User: The target is cytochrome c oxidase assembly factor 6 from Saccharomycetaceae.

Target sequence: MGLFSFDGGKKESQPPNTRSQRKLCWESRDAFFQCLDKADILDAMDPKNSKSIKSHCKVENEKFEENCAHSWIKYFKEKRVIDFKREQTIKRIEQEAKQRERNQ

Starting antibody Fv, numbered sequentially along each chain: VH: QVQLVQSGAEVKKPGSSVKVSCKASGYTYDDADLSWVRQAPGQGLEYLGIIYIDEGFTNYNEKFKGRVTITADKSTSTAYMELSSLRSEDTAVYYCAREEYSDDEDKENKEVWGQGTMVTVSS VL: DVVMTQSPLSLPVTLGQPASISCRSSQSLVDSNGNNYLYWFQQRPGQSPRRLIYKGSNRASGVPDRFSGSGSGTDFTLKISRVEAEDVGVYYCMQDLYLPLTFGQGTKLEIK

Co-folded model of the target and the binder:
């Protein structure tokens, strides 16, 4: 019989602040976000997407969560949504500026 | 070679905010971090926070979390530190320090400090 | 937070004599590859800090070879083989293996 101990205590450890650990975290984030892109998922924290993430991006999500501190994971998921909305706004402004140039 | 030039000295009243700038001259490399460190008169060095320039990721010392905000503007090569709800114990010299990562792991990262900005908080 | 403890805090030295400064961390500063994330800084009177030693024992560019760092894990030493007048100032150890970055209290080096 294998022993499986569940850690019932909530002691959050931070990963080391090494360049290689940060790089590993960021690479794992990018792999997870690329998987989300392919699955047409924007908001990884929206409960509506939980099943799809588990179905399509389970491995990528597990590596991301393993390699990054919890606070980093939350930060990056939130930033993904903010950056997408910013990008959409910039595209709209550029399209409007192009239309104004043509109407001169 | 990178140099960091900080904004000038400030005299502030308790309860107000201060925003210190740190401009990198000759800079173009985004694989870098920038830290803010302060030193009260006659005291040691104390970390406020760091920004990883390329990613925009920040981390703050919990002692100051909620009062410190660190930002960077890549277009002007300028980082900022804002400290709110100032108290007299916030009187210190505030330094920015920048570390540029080598592409060769065996080589030293480049490191430079700004000249410091005196912030005096008094009624 | 990683606590960094320096000794001595005040270090009067005769010109030309050696000096030694100890730094102890509350946690190991070595990573899985054997690198120590311990740094030594010098702050001359009225100046910004400058890095002397990186990664425990490596001398930074432009630092005289009379400065050396040694140690591993939790115990580190900065040595000056022959103190010169320009070495007056405060010396800090610092770790960056874990955030927040933390410094020792500083060691004030003075010429007797």
């Amino acid at each position: 019989m294998g022993l499986f101990s569940f850690d019932g205590g909530k002691k959050e450890s931070q990963p080391p602040n090494t360049r290689s650990q940060r790089k590993l975290c960021w690479e794992s984030r990018d792999a997870f976000f690329q998987c989300l892109d392919k699955a047409d998922i924007l908001d990884a924290m929206d409960p509506k997407n939980s099943k799809s993430i588990k179905s399509h991006c389970k491995v990528e999500n597990e590596k991301f969560e393993e390699n990054c501190a919890h606070s980093w994971i939350k930060y990056f998921k939130e930033k993904r949504v903010i950056d997408f909305k910013r990008e959409q706004t910039i595209k709209r402004i550029e399209q409007e500026a192009k239309q104004r140039e043509r109407n001169q | 070679q990178v140099q960091l030039v900080q904004s000038g000295a400030e005299v502030k009243k308790p309860g107000s905010s201060v925003k210190v700038s740190c401009k990198a001259s000759g800079y173009t490399y985004d694989d870098a971090d920038l830290s803010w460190v302060r030193q009260a008169p006659g005291q040691g060095l104390e970390y406020l926070g760091i920004i990883y320039i390329d990613e925009g990721f920040t981390n703050y010392n919990e002692k100051f979390k909620g009062r410190v905000t660190i930002t960077a503007d890549k277009s002007t090569s300028t980082a900022y530190m804002e400290l709110s709800s100032l108290r007299s114990e916030d009187t210190a010299v505030y330094y920015c320090a920048r570390e540029e990562y080598s592409d060769d792991e065996d080589k030293e990262n480049k490191e430079v400090w700004g000249q410091g900005t005196m912030v005096t908080v008094s009624s | 937070d990683v606590v960094m403890t320096q000794s001595p805090l005040s270090l009067p030295v005769t010109l030309g004599q050696p000096a030694s400064i100890s730094c102890r961390s509350s946690q190991s500063l070595v990573d899985s590859n054997g690198n120590n994330y311990l740094y030594w800084f010098q702050q001359r009177p009225g100046q910004s800090p400058r890095r002397l030693i990186y990664k425990g024992s490596n001398r930074a560019s432009g630092v005289p070879d009379r400065f050396s760092g040694s140690g591993s894990g939790t115990d580190f030493t900065l040595k000056i083989s022959r103190v010169e007048a320009e070495d007056v100032g405060v010396y800090y150890c610092m770790q960056d293996l874990y955030l927040p970055l933390t410094f020792g209290q500083g060691t004030k080096l003075e010429i007797k």

Advisor: All structures and binding outcomes here are computed predictions, not laboratory measurements.

User: Heavy-chain Ser102 hydrogen-bonds through its backbone to target Arg19. Does S102P help or hurt binding?

Advisor: It hurts predicted binding badly. The mutant has no reliable pose on the target. Proline lacks an amide hydrogen and restricts the backbone, so it may disrupt the loop shape that meets Arg19.

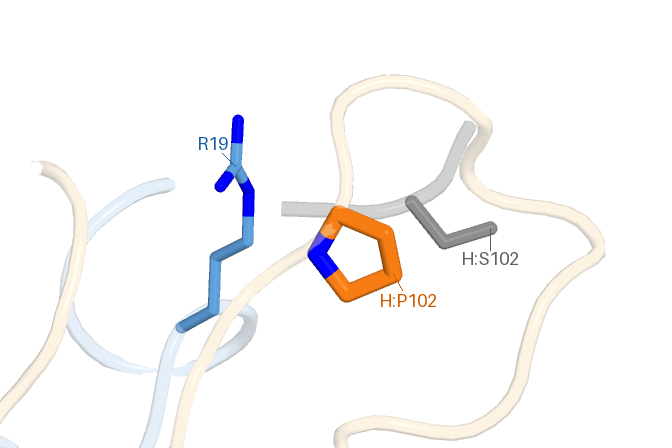
Heavy-chain S102P beside target Arg19, with the old side chain gray, the new one orange and the target blue. Each close-up shows one of several predicted models, with close polar atoms joined by dashes; the text counts only contacts that most of the models share.

User: Heavy-chain Gly56 and light-chain Asp96 make backbone hydrogen bonds to target Tyr75 and Asn17, respectively. Would G56A with D96A destabilise the complex?

Advisor: Yes, it is likely to be greatly destabilised, so the parent stays. No dependable binding arrangement emerges, and the effects of the two mutations cannot be separated.

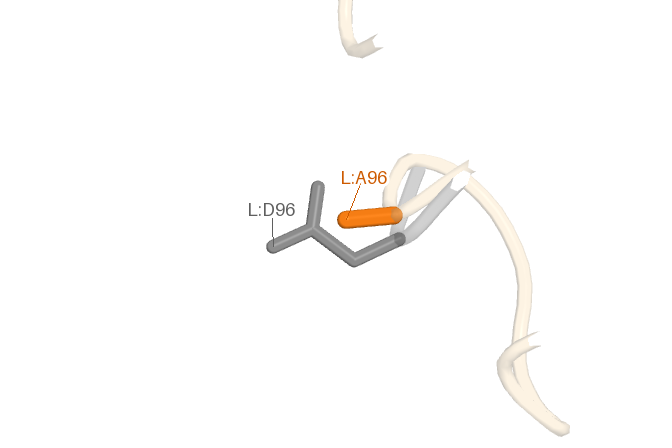
Light-chain D96A, with the mutant overlaid on the parent's pose and no target residue close enough to draw.

User: Heavy-chain Glu55 rests against target Trp26 and forms a salt bridge with Arg29. Is E55F worth synthesizing for tighter binding?

Advisor: No, it is predicted to bind far worse, and its placement is uncertain. Phenylalanine could in principle lie against tryptophan, but it cannot supply the negative charge that probably matters beside Arg29.

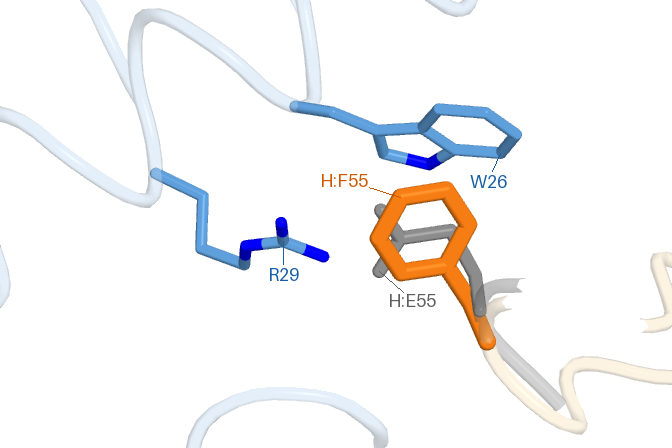
Heavy-chain E55F overlaid on the parent's pose, with target Trp26 and Arg29.

User: Heavy-chain Tyr52 hydrogen-bonds to target Asn17 and lies against Arg22 and Trp26. What does Y52E do to binding?

Advisor: It weakens predicted binding, and no trustworthy pose is found. Glutamate might pair with arginine, but that apparently does not make up for losing a broad aromatic surface.

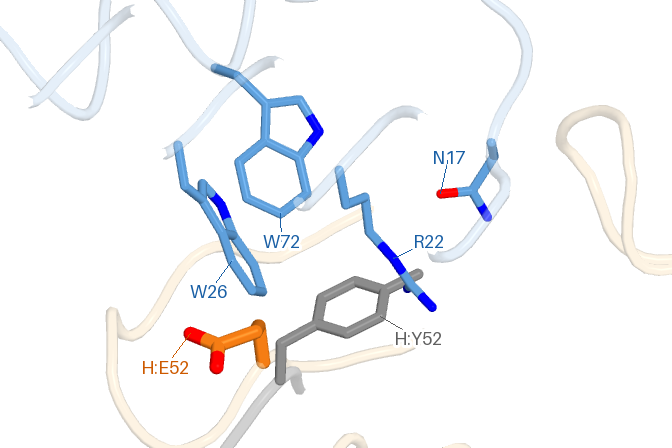
Heavy-chain Y52E among target Asn17, Arg22, Trp26 and Trp72.

User: Light-chain Leu99 sits against target Asn17. Would you expect L99Y to make the complex less stable?

Advisor: Yes, much less stable in the prediction. The mutant cannot be placed with confidence. Tyrosine's larger, rigid ring may not fit the space leucine occupies.

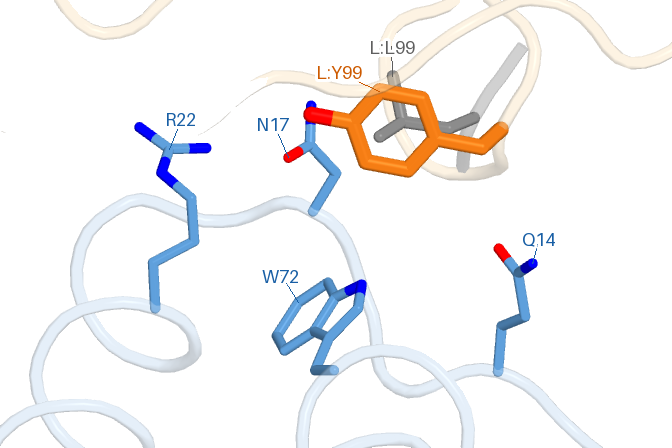
Light-chain L99Y overlaid on the parent's pose, with target Gln14, Asn17, Arg22 and Trp72.

User: Heavy-chain Gly56 meets target Tyr75 through a backbone hydrogen bond. Is G56Y worth making to improve affinity?

Advisor: Probably not, as predicted binding is about the same, and the starting design remains the parent. Tyr56 keeps the backbone bond and adds no contact. Glycine is therefore not essential here, which casts suspicion on light-chain D96A in the earlier pair without proving it responsible.

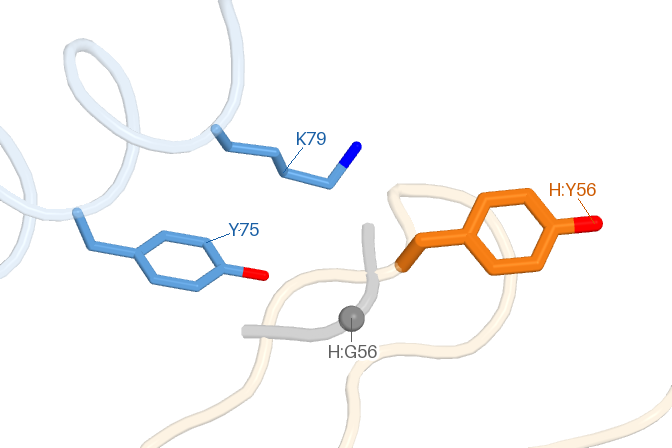
Heavy-chain G56Y beside target Tyr75 and Lys79.

User: Heavy-chain Asp31 forms a salt bridge with target Arg19, and the backbone of light-chain Asp96 bonds to target Asn17. Do D31Y and D96A together help or hurt?

Advisor: They hurt predicted binding and leave the pose unresolved. Tyrosine cannot keep the salt bridge, and alanine might alter the light-chain loop. Either or both could be responsible.

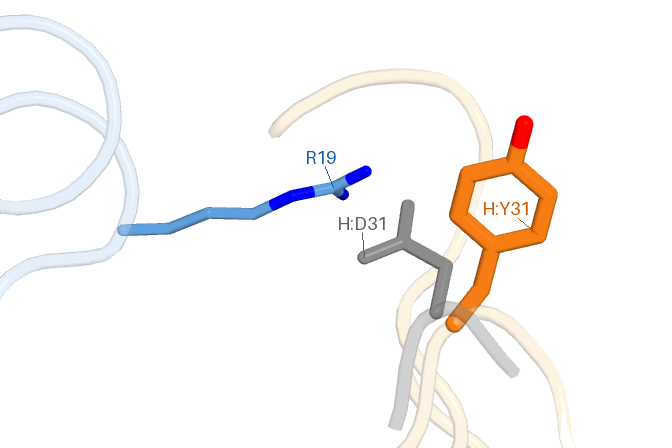
Heavy-chain D31Y overlaid on the parent's pose, with target Arg19.

User: Heavy-chain Phe57 contacts target Trp72, Tyr75 and Phe76. Would F57L destabilise the complex?

Advisor: No, the complex is likely stabilised, and this mutant becomes the parent. Leu57 keeps those contacts and also reaches target Trp26. Elsewhere on the heavy chain, Glu55 and Thr58 gain backbone hydrogen bonds to target Tyr75 and Trp72, respectively, and Glu105 settles against target Arg19. A smaller hydrophobic side chain may let the loop sit more snugly on this aromatic patch.

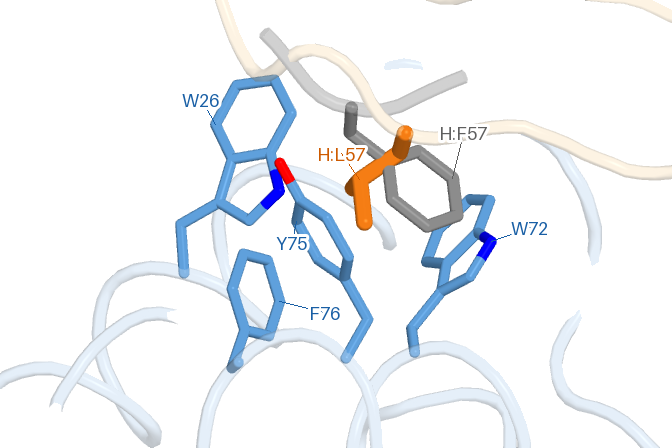
Heavy-chain F57L among target Trp26, Trp72, Tyr75 and Phe76.

User: In this parent, heavy-chain Tyr52 bonds to target Asn17 and touches Arg22 and Trp72. Is Y52E worth synthesizing in this background?

Advisor: No, it is expected to bind worse. Glu52 only grazes Arg22. Heavy-chain Asp33 gains a salt bridge to that arginine, but heavy-chain Tyr101 loses its hydrogen bond to it, and heavy-chain Glu105 leaves target Arg19. The new charge pair seems a poor substitute for the ring's packing.

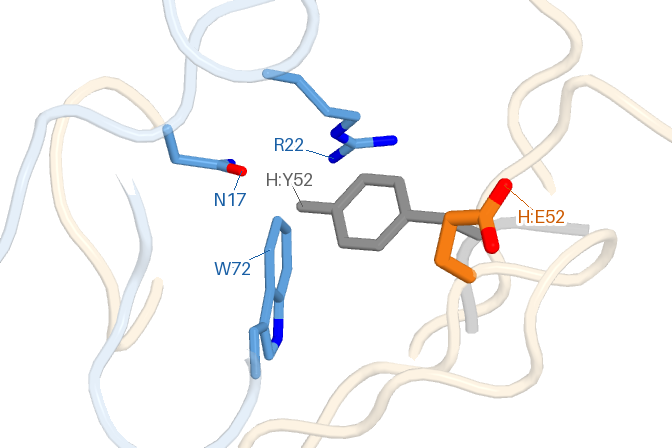
Heavy-chain Y52E with target Asn17, Arg22 and Trp72.

User: Light-chain Leu97 shares a backbone-to-backbone hydrogen bond with target Asn17. Does L97D strengthen or weaken binding?

Advisor: It weakens predicted binding. Asp97 hydrogen-bonds to target Arg19 and Arg22 instead, while heavy-chain Thr58 loses its bond to target Trp72 and heavy-chain Glu105 loses its contact with Arg19. The new polar contacts may come at the expense of the fit elsewhere.

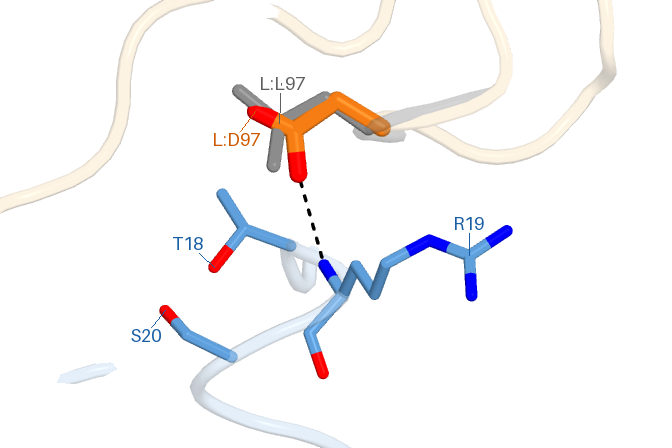
Light-chain L97D with target Thr18, Arg19 and Ser20, the parent overlaid on the mutant's pose.

User: Heavy-chain Asp31 pairs with target Arg19, and light-chain Leu99 touches target Asn17. Would D31E with L99I loosen the complex?

Advisor: Yes, a large loss of stability is predicted, with no convincing pose. Both mutations preserve chemical character, so side-chain length or branching may matter at one or both sites.

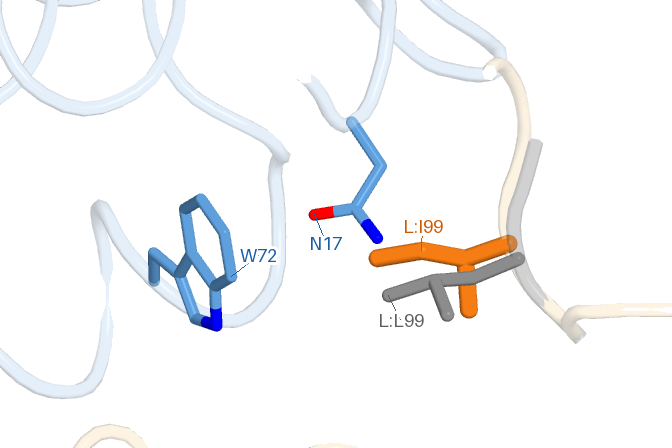
Light-chain L99I beside target Asn17 and Trp72.

User: Light-chain Tyr98 lies against target Pro16. Should I make Y98A if I want tighter binding?

Advisor: No, it is predicted to bind far worse. Its position on the target is unclear. Aromatic rings stack well on proline, and alanine is probably too small to replace that surface.

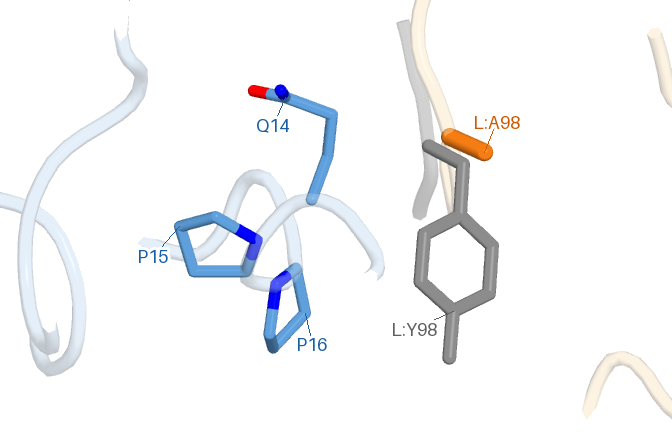
Light-chain Y98A overlaid on the parent's pose, with target Gln14, Pro15 and Pro16.

User: Heavy-chain Tyr52 bonds to target Asn17 and touches Arg22 and Trp72, while heavy-chain Asp106 has no consistent target contact. Does Y52F with D106Y help or hurt?

Advisor: The pair helps predicted binding, and both mutations enter the parent. Phe52 gives up the hydrogen bond but stays against Arg22 and Trp72, so the hydroxyl appears dispensable. Tyr106 makes no lasting target contact either. These contacts do not explain the gain, and neither mutation can be credited alone.

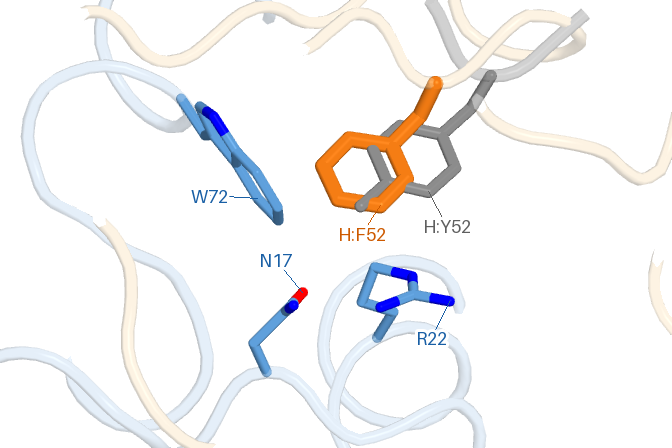
Heavy-chain Y52F with target Asn17, Arg22 and Trp72.

User: Heavy-chain Leu57 now touches target Trp72, Tyr75 and Phe76. Heavy-chain Glu105 rests on target Arg19 and hydrogen-bonds to its backbone. Would L57F with E105M destabilise the complex?

Advisor: Yes, the predicted destabilisation is large, and the mutant has no well-defined pose. Restoring phenylalanine reverses an earlier gain, and methionine cannot reproduce glutamate's side-chain hydrogen bonding. Both may contribute, in unknown shares.

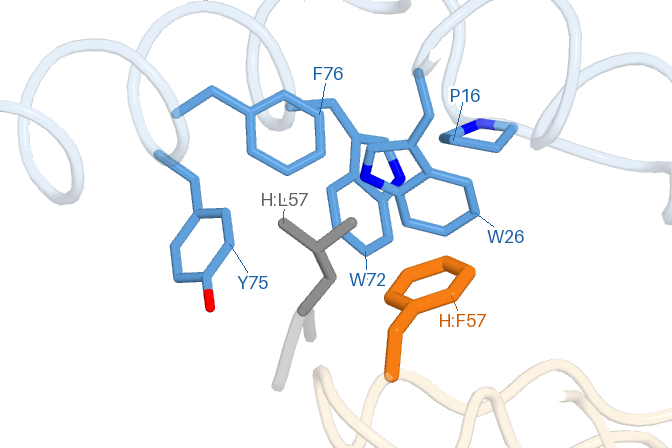
Heavy-chain L57F with target Pro16, Trp26, Trp72, Tyr75 and Phe76.

User: With heavy-chain Leu57 still against target Trp72, Tyr75 and Phe76, is L57P worth synthesizing?

Advisor: Yes, it is predicted to bind far better, and it becomes the parent. Pro57 touches those residues plus target Trp26, and heavy-chain Glu55 gains contact with target Phe76. Proline's compact ring suits aromatic faces, and its restricted backbone may hold the loop in a favourable shape.

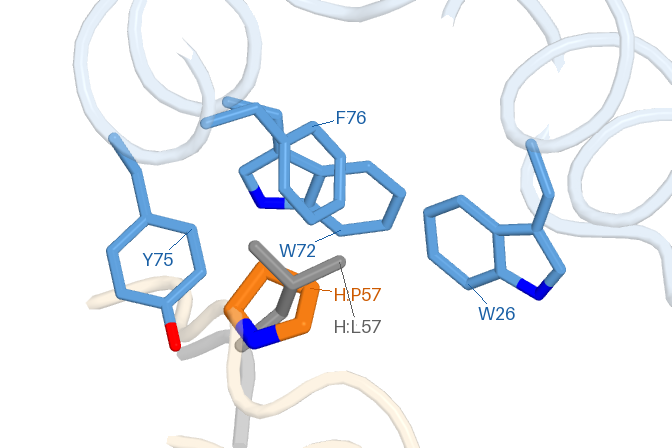
Heavy-chain L57P among target Trp26, Trp72, Tyr75 and Phe76.

User: Heavy-chain Phe52 lies against target Arg22 and Trp72. Does F52Q help or hurt?

Advisor: It hurts predicted binding severely, so the parent stays. The pose shifts, and Gln52 touches target Trp26 instead. Heavy-chain Asp33 gains a salt bridge to Arg22 while heavy-chain Tyr101 loses its bond to it, as with Y52E. An aromatic ring here probably helps keep that arginine positioned.

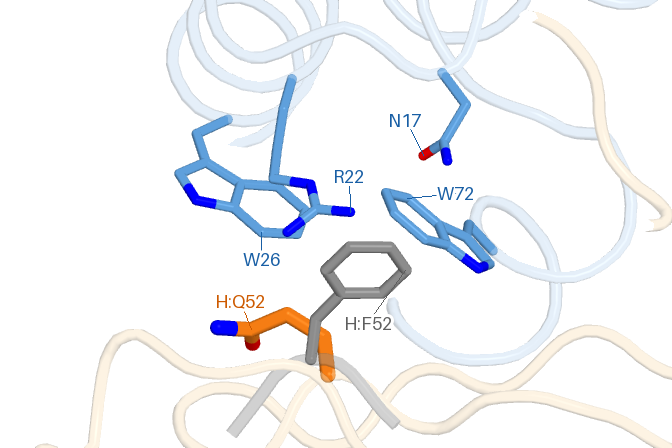
Heavy-chain F52Q with target Asn17, Arg22, Trp26 and Trp72.

User: Which design comes out best overall?

Advisor: The one carrying heavy-chain Y52F, F57P (by way of leucine) and D106Y, with the light chain unchanged. It is predicted to bind far better than the start, and its interface is modelled with confidence.

Final sequence: VH: QVQLVQSGAEVKKPGSSVKVSCKASGYTYDDADLSWVRQAPGQGLEYLGIIFIDEGPTNYNEKFKGRVTITADKSTSTAYMELSSLRSEDTAVYYCAREEYSDDEYKENKEVWGQGTMVTVSS VL: DVVMTQSPLSLPVTLGQPASISCRSSQSLVDSNGNNYLYWFQQRPGQSPRRLIYKGSNRASGVPDRFSGSGSGTDFTLKISRVEAEDVGVYYCMQDLYLPLTFGQGTKLEIK

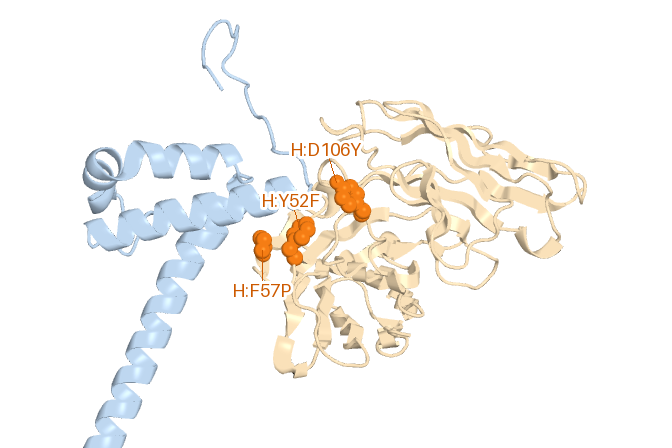
The whole final complex, with the target pale blue, the binder pale orange and side chains that differ from the start as orange spheres.

User: What does this target want from a binder?

Advisor: The predictions favour a compact, nonpolar residue at heavy-chain position 57 against target Trp26, Trp72, Tyr75 and Phe76, with proline ahead of leucine and leucine ahead of phenylalanine. At heavy-chain 52 they favour an aromatic ring against target Arg22 and Trp72. Heavy-chain 56 accepts either glycine or tyrosine.

Near the target's arginines, they favour keeping heavy-chain Glu55 paired with Arg29, and heavy-chain Ser102 with its backbone bond to Arg19. Heavy-chain Asp31 and Tyr101 also engage Arg19, though neither is tested alone. Along the target's Pro16 and Asn17, they favour the aromatic light-chain Tyr98 flanked by Leu97 and Leu99. Keeping light-chain Asp96 is prudent, although the evidence comes only from paired mutations.

They argue against glutamate or glutamine at heavy-chain 52, phenylalanine at 55 and proline at 102, and against aspartate at light-chain 97, alanine at 98 and tyrosine at 99. New hydrogen bonds or salt bridges appear to be a poor trade when they displace existing packing.